# Mutating a minibinder against a Tai4 family immunity protein

The target is a T6SS amidase immunity protein of the Tai4 family, from Vibrionaceae.

Target sequence: MEIRRLVGSIGITLCSLSATASPLSTQSDEQLFKNFALASCIATYYKGSDVAKDAITAMQGYREFSELPLESFFEVSYLLEKDDMASYKSKNGSIIELAYCVDFSNSDGVKKLYAKAKSEL

Starting binder: DEELYRRFLEMAFDLMLRLAAADDKSELPELRRRLAEVEEVAAKVTHQPEVIAKRIRGARRSIAELDQ

Predicted starting complex, target first:
Amino acid sequence: MEIRRLVGSIGITLCSLSATASPLSTQSDEQLFKNFALASCIATYYKGSDVAKDAITAMQGYREFSELPLESFFEVSYLLEKDDMASYKSKNGSIIELAYCVDFSNSDGVKKLYAKAKSEL
Amino acid sequence: DEELYRRFLEMAFDLMLRLAAADDKSELPELRRRLAEVEEVAAKVTHQPEVIAKRIRGARRSIAELDQ
Repeated sequence: MEIRRLVGSIGITLCSLSATASPLSTQSDEQLFKNFALASCIATYYKGSDVAKDAITAMQGYREFSELPLESFFEVSYLLEKDDMASYKSKNGSIIELAYCVDFSNSDGVKKLYAKAKSEL
Repeated sequence: DEELYRRFLEMAFDLMLRLAAADDKSELPELRRRLAEVEEVAAKVTHQPEVIAKRIRGARRSIAELDQ
């Protein structure tokens, strides 16, 4: 019994869209700033984990590739220290740190800090 | 002046990252050493003295909280 073969070689998918220089070098200052906020939150609330250590390295990269004033990145970490996580508790009372951190990075507070930083360029 | 101020900010920023990540007292000796280095550079900077004092005060507070 002969089976018809589709020669379409499934392994021929060639998505070259991701083959740029450093991924950080293609991000806008706004995206770098929001990603810095996310990484800062992860570094804070996942202390002692391997992911927190990676987050610290990421924070350095997001700052280094940004043209924004270094002082603006300080303000993000300060904002994080003052923010309230109480509303992100699960039904068991556990904090949902990941949900909080994603929302923090997209928060009005972070957006306002970015706008201030951009106006100071 | 401004070059020293930027160096201060870079060192203070690195210390802030390490304080944010720190989770046990075994890190205190290294954190205190880094704070001393930051303070040494800060003493040479004349630009933005209130900003400098605020960052140092914050770092000292974070170290004290970890030490508790």

All structures and outcomes here are model predictions, and none has been checked by experiment.

## Leu9→Arg

Leu9, in the binder's first helix, lay against the target's Glu71. The arginine variant was a poorer predicted binder than the starting design. It had no reliably modelled binding mode, so its contacts could not explain the result. A positive charge near Glu71 was apparently no substitute for leucine.

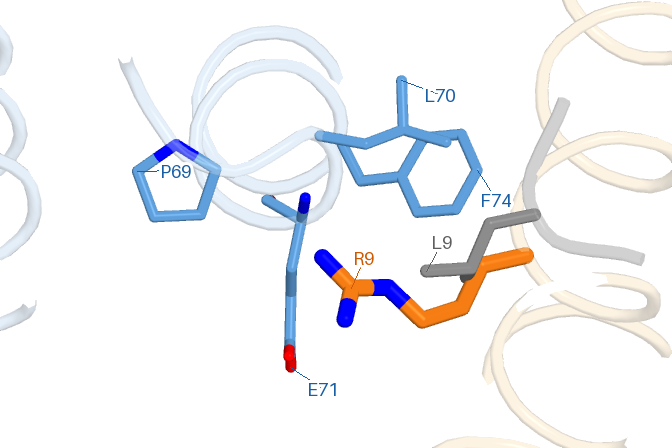
Leu9→Arg near target Leu70, Glu71 and Phe74, with the old side chain gray, the new one orange and the target's residues blue. These views use one predicted model apiece and draw its polar contacts as dashes; the text goes by what most predictions agree on, which may be fewer bonds.

## Ala20→Leu and Val41→Ala

In the binder, Ala20 of helix 1 only grazed the target's Ala43 and Lys47, while Val41 of helix 2 had no consistent contact. Together, the mutations were expected to enhance affinity greatly, and this variant became the parent.

Leu20 reached target Ile56 and Met59 and made a backbone hydrogen bond to Lys47. Ala41 stayed off the interface. Filling a hydrophobic space is the likelier explanation, although neither mutation was tried alone.

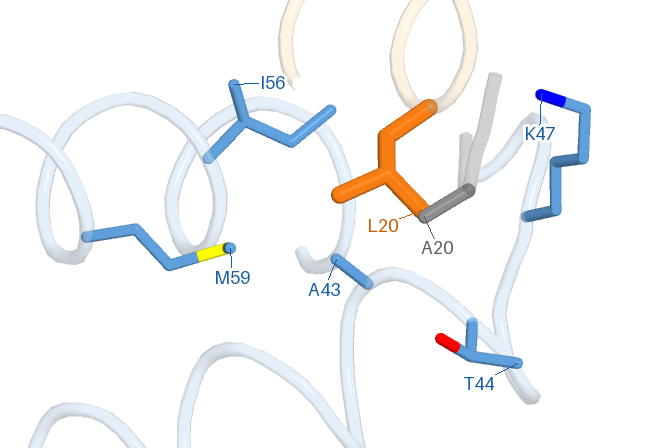
Ala20→Leu beside target Ala43, Lys47, Ile56 and Met59.

## Ala59→Gln and Arg61→Lys

Both positions are in binder helix 3, where Ala59 made no lasting target contact and Arg61 formed a salt bridge with the target's Glu81. Predicted binding was essentially unchanged, and the parent was kept. Neither new residue engaged the target steadily, which suggests that the bridge contributed little.

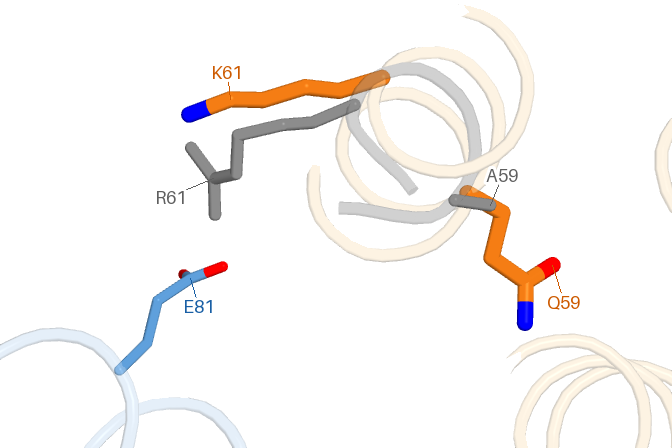
Arg61→Lys and Ala59→Gln, with target Glu81.

## Ala12→Thr and Leu20→Ile

Binder Ala12, in helix 1, rested on the target's Phe74. Leu20 contacted target Ile56 and Met59, with a backbone hydrogen bond to Lys47. The variant was expected to bind about as well as the parent, which stayed.

Thr12 still met Phe74, and Ile20 kept Ile56 and the hydrogen bond while trading Met59 for Ala43. Several other contacts came and went, perhaps balancing out. Position 20 seemed to accept either bulky aliphatic residue.

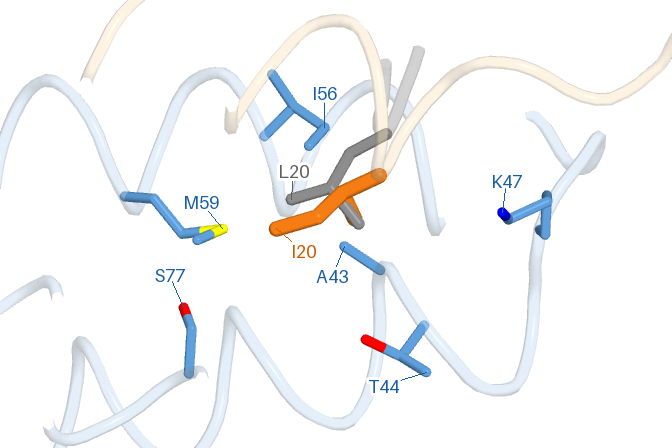
Leu20→Ile among target Ala43, Lys47, Ile56 and Met59.

## Arg55→Lys

Arg55, in binder helix 3, leaned on the target's Phe74. With lysine there, the design was expected to be a weaker binder and was dropped. Lys55 touched the same ring, so the contacts offered no clear explanation.

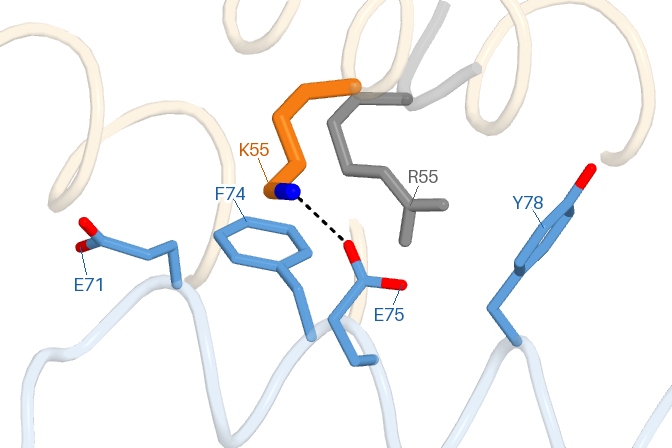
Arg55→Lys near target Phe74, Glu75 and Tyr78.

## Leu20→Asn

This mutation replaced the binder leucine that sat against target Ile56 and Met59 and hydrogen-bonded to Lys47 through the backbone. It was expected to reduce affinity sharply.

Asn20 only brushed these residues and Ala43, and binder Leu17 lost its contact with Ile56. Asparagine is close to leucine in size, but its amide is costly to strip of water without a hydrogen-bonding partner. The site probably needed hydrophobic bulk, as leucine and isoleucine provided.

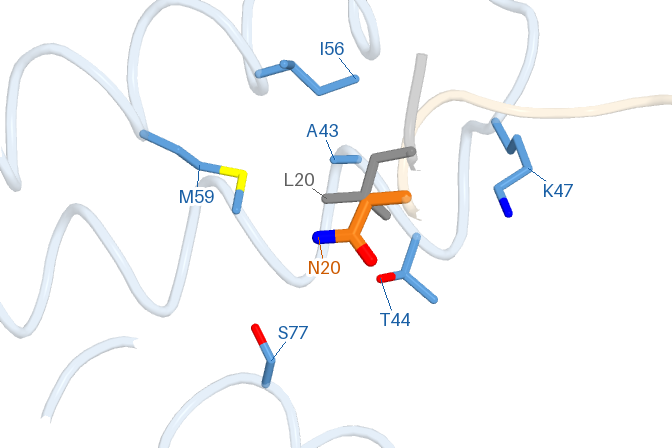
Leu20→Asn facing target Ala43, Lys47, Ile56 and Met59.

## Arg55→Ile

Here the binder arginine lying on the target's Phe74 became isoleucine. The result was a much better predicted binder. It became the parent, carrying Leu20 and Ala41 forward along with Ile55.

Ile55 kept the Phe74 contact and added a backbone hydrogen bond to target Tyr78, although binder Leu9 slipped off Phe74. A compact nonpolar side chain probably suited this aromatic surface better than a long, charged arginine or lysine.

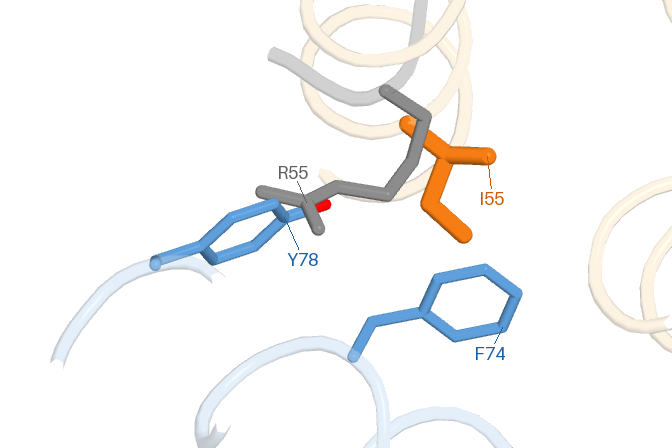
Arg55→Ile against target Phe74 and Tyr78.

## Leu9→Ala and Val51→Ile

In this parent, binder Leu9 covered the target's Leu70 and Glu71, while Val51 in helix 3 made only glancing contact with Glu71. The double mutant was a poorer predicted binder.

Ile51 now pressed against Glu71, but Ala9 reached only Leu70, and the hydrogen bond from binder Ile55 to Tyr78 disappeared. Reduced packing at position 9 is a plausible cause, though the two mutations were not separated.

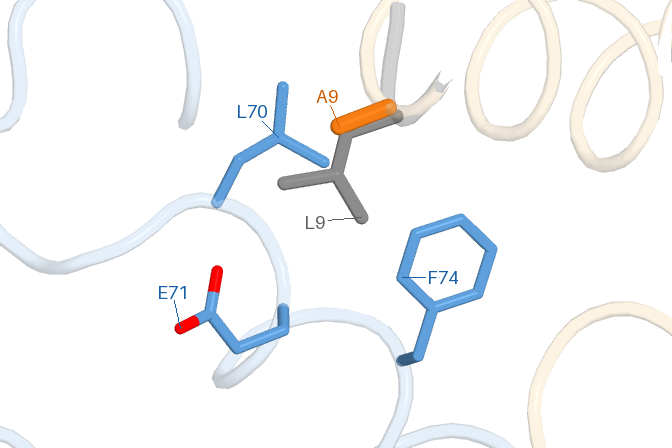
Leu9→Ala next to target Leu70, Glu71 and Phe74.

## Lys54→Arg and Ala59→Gln

Lys54, in binder helix 3, formed a salt bridge with the target's Glu75 and lay along Tyr78. Binder Ala59 had no stable contact. These mutations made no appreciable difference to predicted affinity and were not retained.

Arg54 kept Tyr78 but lost the salt bridge, and Gln59 remained unengaged. Ile55's hydrogen bond also went, while binder Leu9 gained contact with Phe74 and Leu20 with Ala43. The extra packing may have compensated, or the polar links may have mattered little.

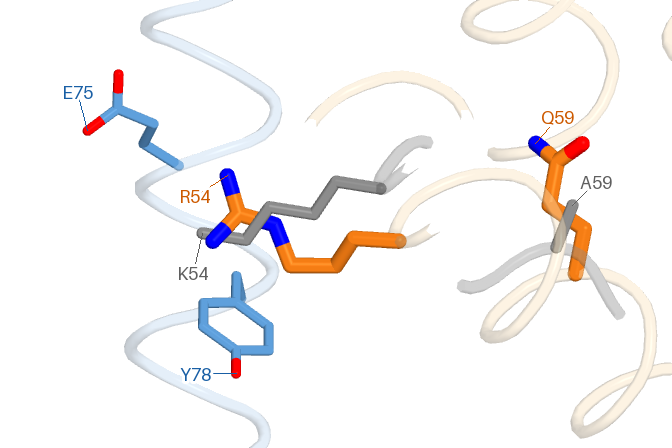
Lys54→Arg and Ala59→Gln, with target Glu75 and Tyr78.

## Glu10→Ala and Lys54→Arg

Glu10, in binder helix 1, paired with the target's Arg63 and rested against Leu70. Binder Lys54 contacted target Glu75 and Tyr78. This combination was expected to reduce affinity.

Ala10 lost the salt bridge and scarcely reached Leu70, while Arg54 again kept only Tyr78. Since Lys54→Arg had been tolerated alongside Ala59→Gln, losing Glu10 was the more likely cause.

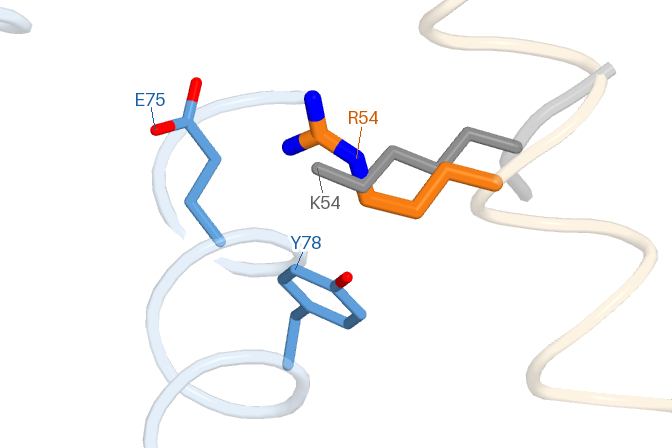
Lys54→Arg beside target Glu75 and Tyr78.

## Ala12→Val and Leu19→Met

In binder helix 1, Ala12 touched the target's Phe74 and Leu19 made a backbone hydrogen bond to Lys47. The variant was expected to be a weaker binder than the parent.

Both interactions survived, although Ile55's hydrogen bond to Tyr78 did not. The contacts left the cause unclear. Valine favors helices less than alanine does, but the similarly branched threonine had been tolerated here in another double mutant.

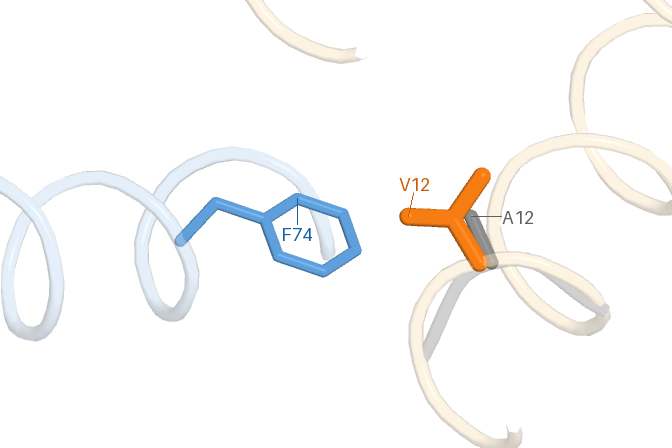
Ala12→Val against target Phe74.

## Tyr5→Phe and Leu17→Asp

Binder Tyr5, early in helix 1, lay against the target's Glu71 and hydrogen-bonded to it. Further along, Leu17 contacted target Ile56, Met59 and Gln60. Changing both gave a far poorer predicted binder.

Lacking the hydroxyl, Phe5 kept only the packing. Asp17 retained Ile56, lost Met59, hydrogen-bonded to Gln60 and formed a salt bridge with Arg63. Meanwhile, binder Glu10 lost both Arg63 and Leu70, and Phe13 shifted from target Phe36 to Phe73. The aspartate may have disturbed a hydrophobic patch and competed for Arg63, though Phe5 could share the blame.

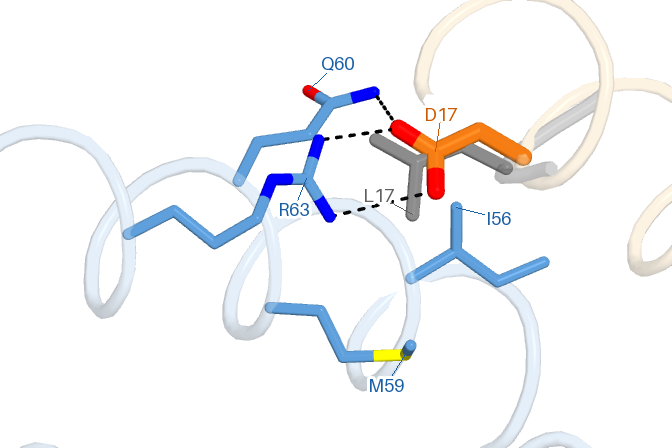
Leu17→Asp among target Ile56, Met59, Gln60 and Arg63.

## Leu9→Glu

Glutamate replaced the binder leucine spanning target Leu70 and Glu71. A large reduction in affinity was predicted.

Glu9 still touched Leu70 and hydrogen-bonded to Glu71's backbone, but it brought its negative charge close to that residue's own. Binder Tyr5 lost its hydrogen bond to Glu71, and Glu10 came off Leu70. Repulsion probably added to the cost of removing a hydrophobic side chain.

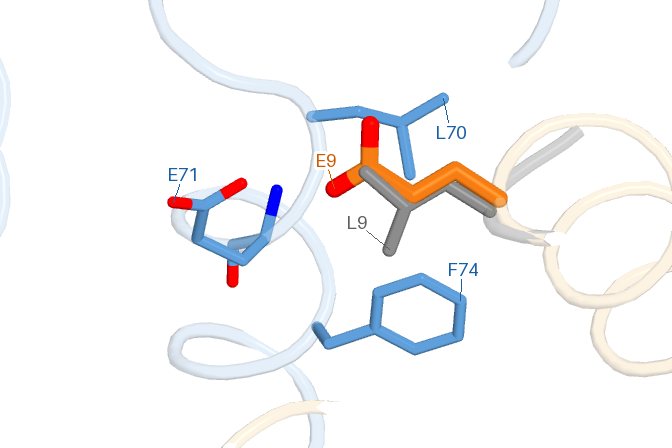
Leu9→Glu near target Leu70, Glu71 and Phe74.

## Glu50→Ala

Glu50, in binder helix 3, had no persistent contact with the target. The alanine variant was expected to bind much like the parent, which remained in place. Ala50 made no steady contact either, consistent with a position outside the interface.

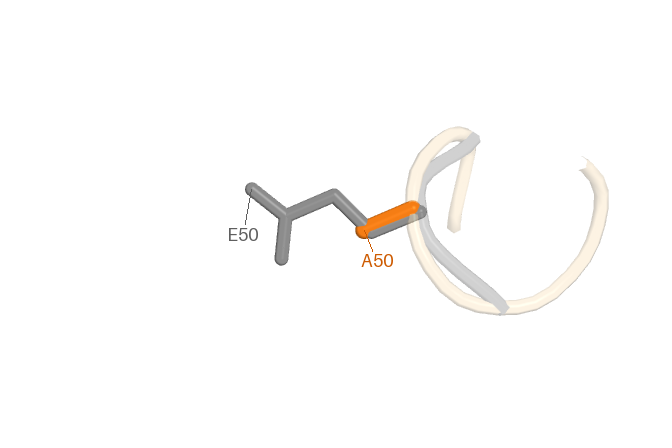
Glu50→Ala, with no target residue near enough to be drawn.

## Ala22→His

Ala22, in the loop after binder helix 1, made a backbone hydrogen bond to the target's Lys47. Histidine was expected to reduce affinity. That bond remained, while the distant one between binder Ile55 and target Tyr78 was lost. The larger side chain may have nudged the binder, but the contacts did not establish a cause.

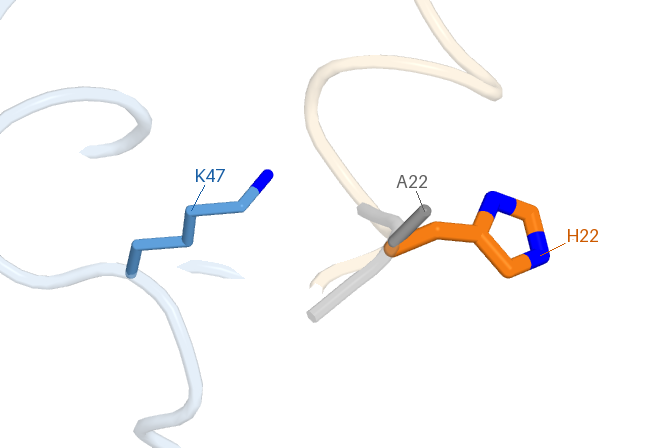
Ala22→His beside target Lys47.

## Leu9→Asn

This time, binder Leu9 on the target's Leu70 and Glu71 was exchanged for an uncharged polar residue. The variant was expected to be a much weaker binder.

Asn9 contacted only Leu70, and Ile55's hydrogen bond to Tyr78 was lost. Taken with the arginine, alanine and glutamate variants, this suggested that leucine's nonpolar bulk mattered beyond any effect of charge.

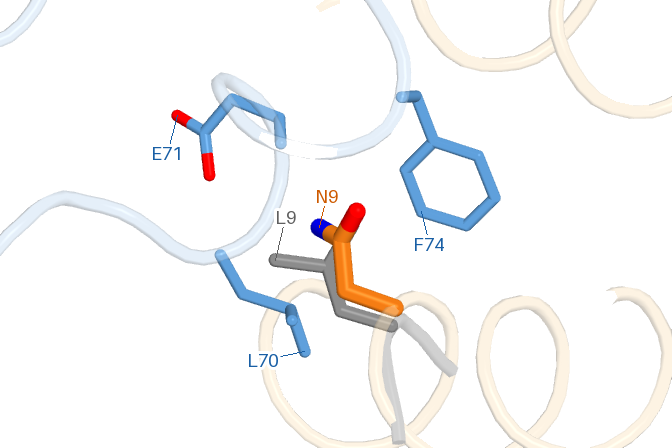
Leu9→Asn near target Leu70, Glu71 and Phe74.

## Glu10→Arg and Leu17→Phe

Binder Glu10 bridged to the target's Arg63 and touched Leu70, while Leu17 sat on target Ile56, Met59 and Gln60. The pair of mutations produced a poorer predicted binder.

Phe17 kept leucine's partners, but Arg10 had no steady contact. Binder Phe13 again moved from Phe36 to Phe73, and Val51 settled against Glu71. Losing the acid opposite Arg63 is a likely cause, as with alanine at position 10, although crowding by Phe17 could not be excluded.

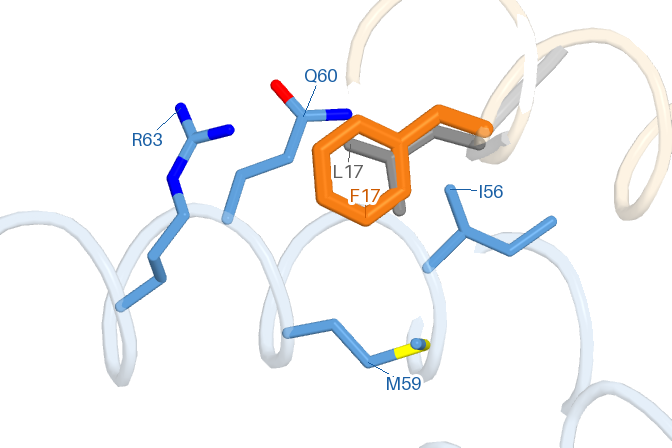
Leu17→Phe among target Ile56, Met59, Gln60 and Arg63.

## The final design and what the predictions favor

The best design combined Ala20→Leu, Val41→Ala and Arg55→Ile. It was a far better predicted binder than the start, with a confidently modelled interface.

Final binder: DEELYRRFLEMAFDLMLRLLAADDKSELPELRRRLAEVEEAAAKVTHQPEVIAKIIRGARRSIAELDQ

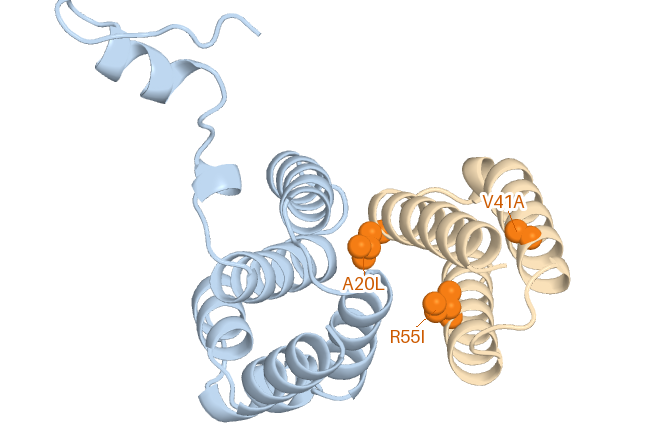
The whole final complex, with the target pale blue, the binder pale orange and side chains that differ from the start as orange spheres.

The predictions favor a largely hydrophobic face on binder helix 1. That means leucine at position 9 against target Leu70 and Glu71, and leucine or possibly isoleucine at 20 against the Ile56 and Met59 patch. Leu17 on the same patch looks worth keeping, although it was only changed in double mutants. Binder Phe13 sat among target Phe36, Arg63, Leu70 and Phe74, and Met16 lay on Phe74, but neither was varied. In helix 3, isoleucine at 55 is preferred to arginine or lysine beside target Phe74 and Tyr78.

Among the polar contacts, the models support keeping binder Glu10 opposite target Arg63, again on evidence from double mutants. Binder Tyr5 hydrogen-bonded to Glu71, and positions 19, 20 and 22 held Lys47 through backbone hydrogen bonds. The salt bridges from binder Lys54 and Arg61 seemed less important, and positions 50 and 59 appeared tolerant.

The predictions argue against polar or charged residues at binder position 9, asparagine at 20, histidine at 22 and probably aspartate at 17. For this target, well-fitted nonpolar side chains are expected to do more for affinity than additional salt bridges.